Researcher: The target is a DUF429 domain-containing protein from an unclassified Thioalkalivibrio. Its site is mostly helices and loops, rich in arginine and lysine, with some hydrophobic and acidic residues.

Target sequence: MSREVCIIGVDCATQPRKTGLARASWSGDQIRLEEARRAHPSEPVADVLCAWMSTPNPVLLCLDAPLGWPAALGQALSGHRAGEGIAEAADAMFHRHTDRVIRARLGKRPLEVGANFIARMALAAVQLLQELRARSGLAFALPQSAGPINESAAIEVYPAALRRLRGWDDRAAVHSGLVATFADPMPNLADVTDDVQDAVLCVLAGADFLRGRAVGPSTDELVLAEREGWIWSADPDPLLSSESGAPRRAS

Starting minibinder, 90 residues: MNMEKLAQIFDDFARYQEKIVDEFAVDVADALDRLARAGTGDALEKFLKQFGNLVERLIRQTVQNFKDLILELIKFAKEEKEAERKRRGL

Modeller: The binder meets that site with two helices. Every structure and every change in binding discussed here is computed, not measured.

Researcher: The first round makes D to N at positions 30 and 68. Binder D30 salt-bridges target R103, and D68 bridges target K18 and R38. What verdict would you give?

Modeller: Very unfavourable; predicted binding drops sharply. No reliable pose emerges, but losing two negative charges beside basic residues is a plausible cause.

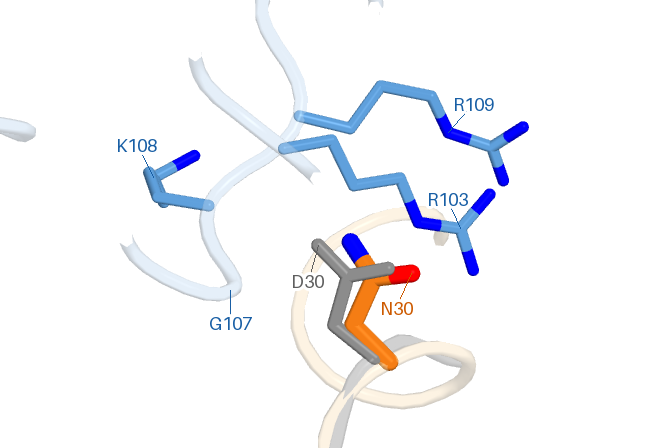
D to N at position 30, overlaid on the earlier pose, with the old side chain gray, the new orange, and target R103, K108 and R109 blue. Each close-up shows one of several predicted models, with close polar atoms joined by dashes; the text counts only contacts that most of the models share.

Researcher: Binder R57 and R60 both salt-bridge target D194, and R57 also reaches target D198. Does R to L at position 57 with R to K at position 60 strengthen binding?

Modeller: No, predicted binding gets weaker. The binder's placement is uncertain, though leucine cannot keep those salt bridges.

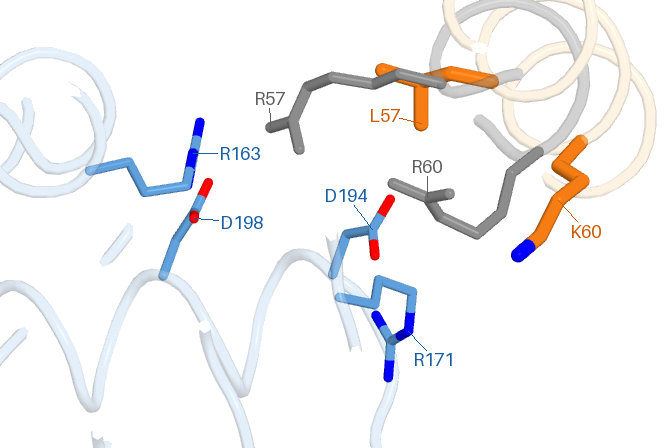
R to L at position 57 and R to K at position 60, with target R163, R171, D194 and D198.

Researcher: Binder R60 also lies against target R171, and L71 against target R17. Would R to H at position 60 with L to P at position 71 improve on the running best?

Modeller: No, a predicted setback, with no dependable pose. Histidine is mostly uncharged, and proline may distort the second helix.

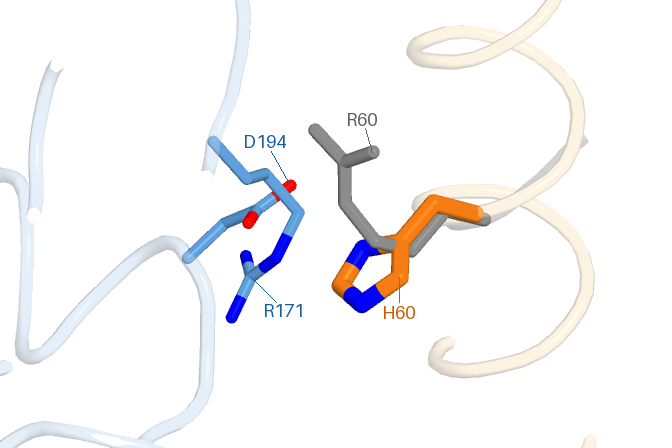
R to H at position 60, with target R171 and D194.

Researcher: Binder D12 rests on target Q15, while Q50 grazes target D169. True or false: D to R at position 12 with Q to Y at position 50 changes binding very little.

Modeller: False; modelled binding deteriorates greatly. The new contacts are unresolved, but another arginine may suit this basic site poorly.

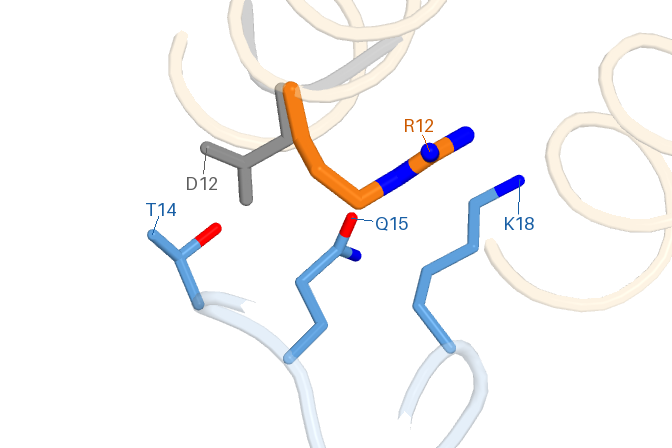
D to R at position 12, overlaid on the earlier pose, with target T14, Q15 and K18.

Researcher: Binder E23 touches target L111, and N65 hydrogen-bonds to target K18. Is E to V at position 23 with N to H at position 65 likely to strengthen binding?

Modeller: No, it is expected to weaken it severely. Without a trustworthy pose, the lost charge and a disturbed hydrogen bond are only possible explanations.

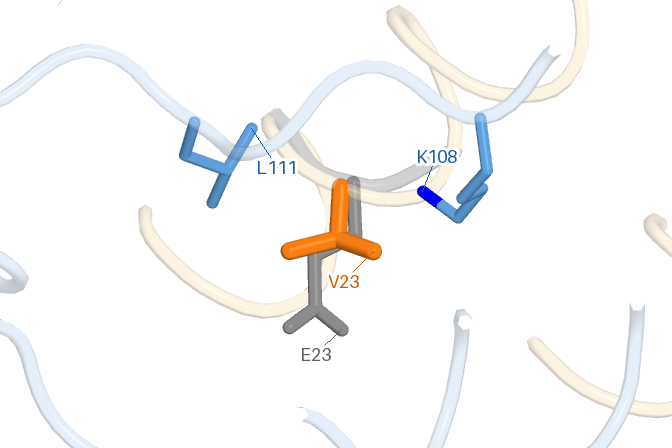
E to V at position 23, overlaid on the earlier pose, with target K108 and L111.

Researcher: Binder V26 sits against target R109 and L111, and D27 pairs with target K108. Does V to L at position 26 with D to Y at position 27 strengthen the binder's hold?

Modeller: No, the predicted hold weakens. The geometry is unclear, but tyrosine gives up a salt bridge, and leucine may crowd the target loop.

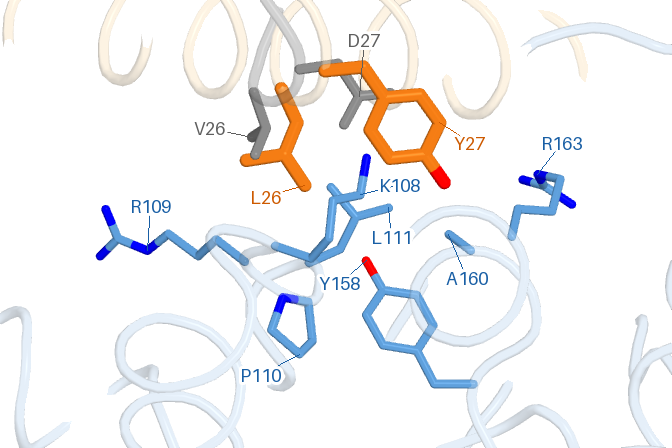
V to L at position 26 and D to Y at position 27, with target K108, R109 and L111.

Researcher: Binder Y16 leans on target K18 and F117, and D68 pairs with that same lysine. What is your verdict on Y to P at position 16 with D to N at position 68?

Modeller: Unfavourable; computed binding goes down, and no pose is convincing. Proline probably disrupts the first helix, while asparagine forfeits the charge pairing.

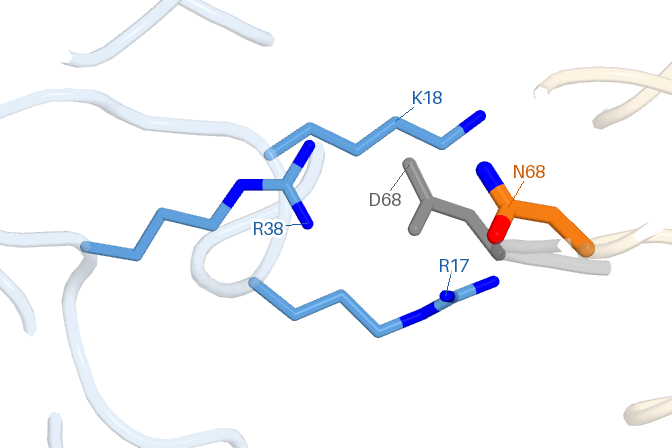
D to N at position 68, with target R17, K18 and R38.

Researcher: Binder R15 presses against the like-charged target R120, and K75 touches target P41. Does R to L at position 15 with K to E at position 75 strengthen binding?

Modeller: Yes, predicted binding strengthens greatly, and both substitutions enter the running best. L15 still contacts target R120, while E75 only brushes target R17. Relief of repulsion is the likely reason, though either substitution could contribute.

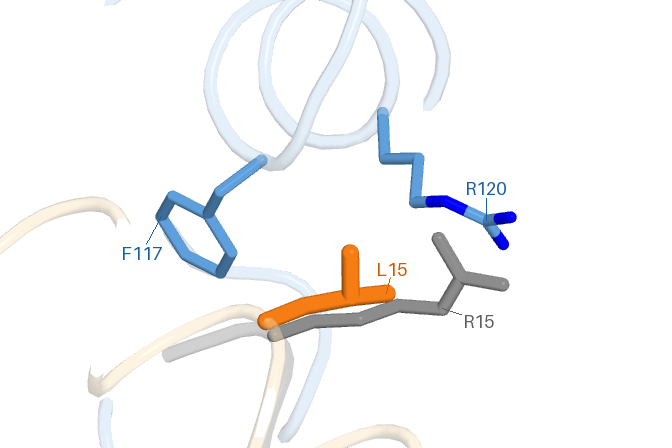
R to L at position 15, with target F117 and R120.

Researcher: Binder D12 contacts target Q15, and Y16 contacts target K18 and F117. Would D to N at position 12 with Y to E at position 16 improve on that new running best?

Modeller: No, a large predicted setback. N12 gains a hydrogen bond to target Q15, but E16 loses target F117, and binder D68 no longer nestles against target K18. The missing aromatic contact may outweigh the gain.

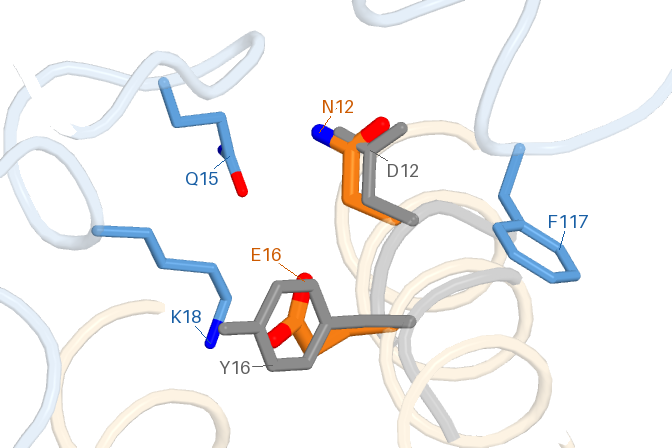
D to N at position 12 and Y to E at position 16, with target Q15, K18 and F117.

Researcher: Binder R60 pairs with target D194, and N65 bonds to target K18. True or false: R to W at position 60 with N to Y at position 65 hardly changes binding.

Modeller: False; predicted binding deteriorates badly, leaving the pose in doubt. Two bulky rings probably fit these polar contacts poorly.

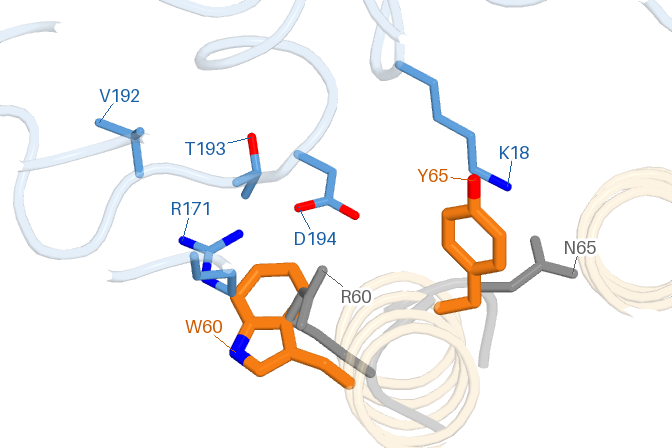
R to W at position 60 and N to Y at position 65, with target K18, R171 and D194.

Researcher: Binder L15 touches target R120, and N53 hydrogen-bonds to the backbone of target D169. Is L to Y at position 15 with N to R at position 53 likely to strengthen binding?

Modeller: No, it is predicted to weaken it greatly. Y15 bonds to the backbone of target F117 and packs there, but binder Y16 and K19 lose that residue. R53 touches target D169 without the hydrogen bond. The new contacts seem to displace more useful ones.

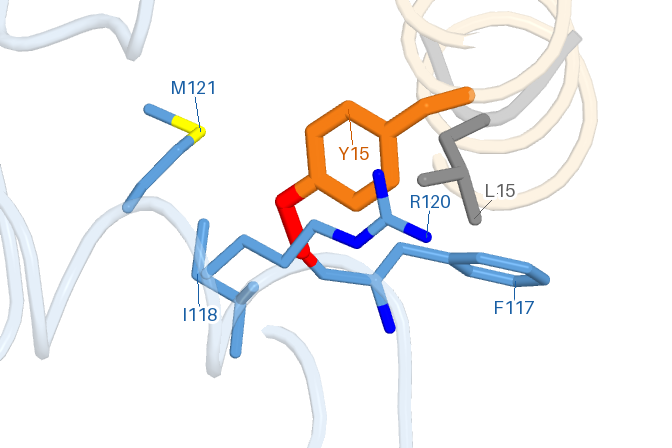
L to Y at position 15, with target F117, I118 and R120.

Researcher: Binder R34 sits near target R164, and E72 salt-bridges target R17. Does R to D at position 34 with E to D at position 72 tighten the binder's hold?

Modeller: Yes, modelled binding strengthens, and both are carried forward. D34 salt-bridges target R164, and D72 keeps target R17. Binder D30 and D33 also gain bridges to target K108 and R109, respectively. Turning repulsion into attraction plausibly helps, though neither substitution is tested alone.

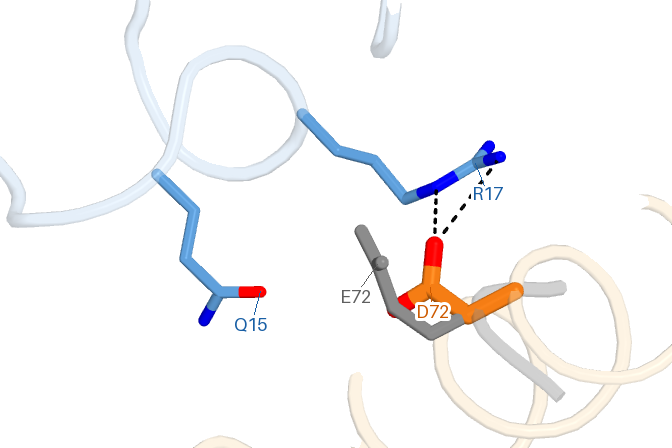
E to D at position 72, with target Q15 and R17.

Researcher: Binder D12 meets target Q15, and D27 salt-bridges target K108. How would you judge D to Y at position 12 with D to S at position 27?

Modeller: Unfavourable; predicted binding falls. Y12 still meets target Q15, while S27 offers target K108 only a hydrogen bond. Removing two acids probably reduces attraction to the site.

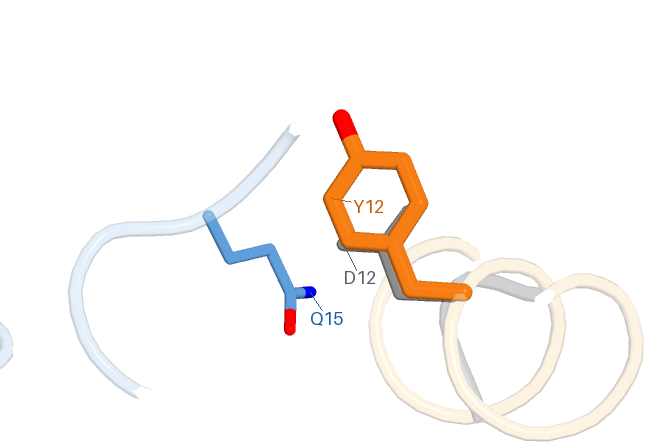
D to Y at position 12, with target Q15.

Researcher: Binder D22 rests on target L111, and D68 bridges target K18 and R38. Does D to G at position 22 with D to P at position 68 strengthen binding?

Modeller: No, computed binding gets much weaker, despite some added contacts. G22 scarcely reaches target L111, and P68 loses the salt bridges, though its backbone bonds to target R17. Both replacements may also destabilize their helices.

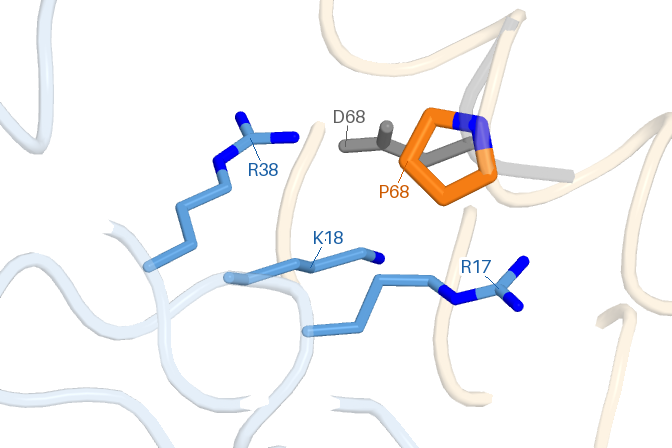
D to P at position 68, with target R17, K18 and R38.

Researcher: Binder E23 lies on target L111, and R60 bridges target D194. Would E to W at position 23 with R to K at position 60 improve the running best?

Modeller: No, a major predicted setback. W23 gains no new partner, and K60 loses target D194 while staying beside the positive target R171. Lysine may lack the reach this bridge needs.

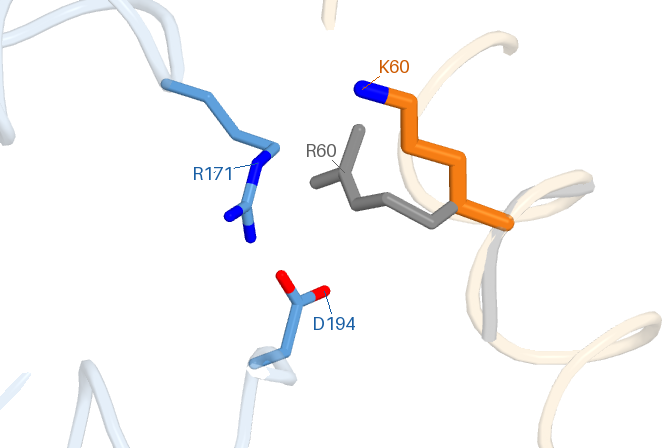
R to K at position 60, with target R171 and D194.

Researcher: Binder N53 and Q61 hydrogen-bond to target D169 and D194, respectively. True or false: N to Y at position 53 with Q to R at position 61 changes binding very little.

Modeller: False; modelled binding deteriorates sharply. Y53 lies against target D169 and D170, and R61 against target D194, but both hydrogen bonds vanish. Bulk apparently cannot replace them.

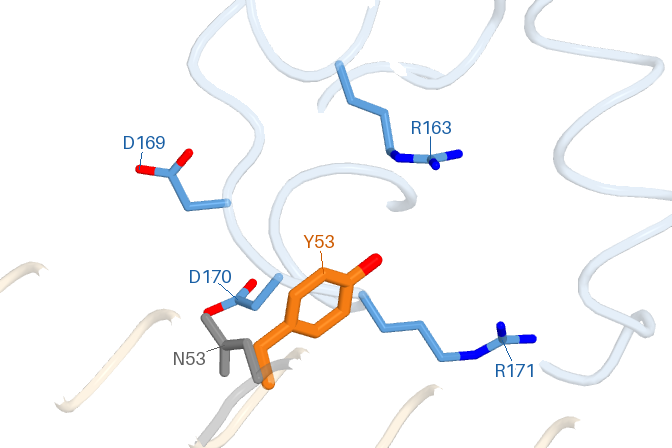
N to Y at position 53, with target D169 and D170.

Researcher: Binder A7 has no lasting target contact, and D22 touches target L111. Is A to E at position 7 with D to Y at position 22 likely to strengthen binding?

Modeller: Yes, the predicted gain is large, and both are kept. Y22 covers target L111 and A115 and hydrogen-bonds to the backbone of target E112. Its ring and hydroxyl seem suited to this loop. E7 still makes no stable contact, but its charge could contribute.

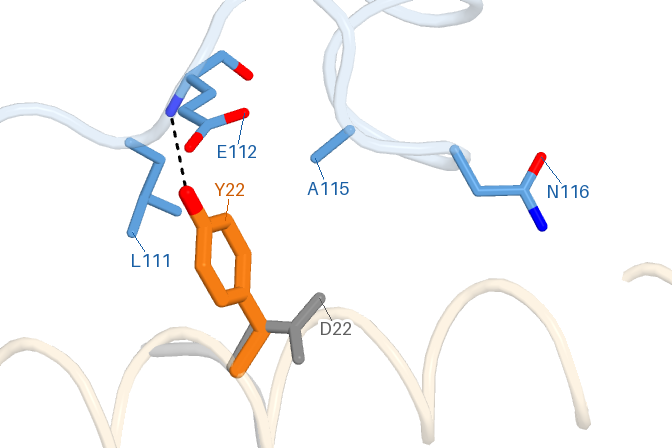
D to Y at position 22, with target L111, E112 and A115.

Researcher: Which design ranks best overall?

Modeller: That one, predicted to bind far better than the start. It carries E7, L15, Y22, D34, D72 and E75.

Final sequence: MNMEKLEQIFDDFALYQEKIVYEFAVDVADALDDLARAGTGDALEKFLKQFGNLVERLIRQTVQNFKDLILDLIEFAKEEKEAERKRRGL

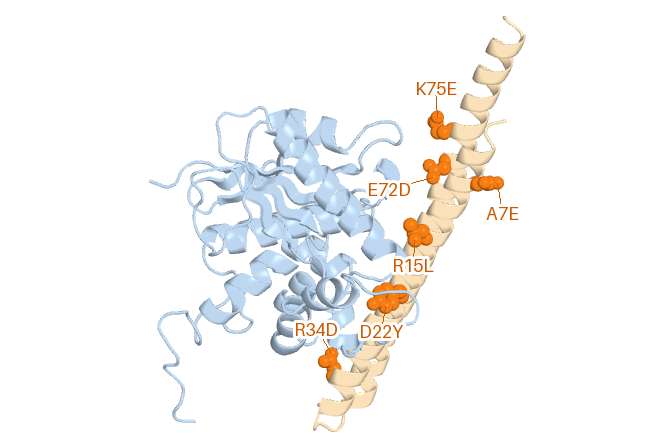
The final complex, target pale blue and binder pale orange, with side chains that differ from the start as orange spheres.

Researcher: What does this target want from a binder?

Modeller: The substitutions come in pairs, so individual preferences are inferences. On the binder's first helix, the predictions favor leucine at 15 and tyrosines at 16 and 22, against the target surface around L111 and F117. Acids at 27, 30, 33 and 34 then meet target R103, K108, R109 and R164.

On the second helix, they favor acids at 68 and 72 facing target R17, K18 and R38, arginine at 60 for target D194, and amide side chains at 53, 61 and 65. They argue against arginine facing target R120 or R164, removing salt-bridging acids, replacing those amides with bulky residues, and putting proline or glycine in the interface helices.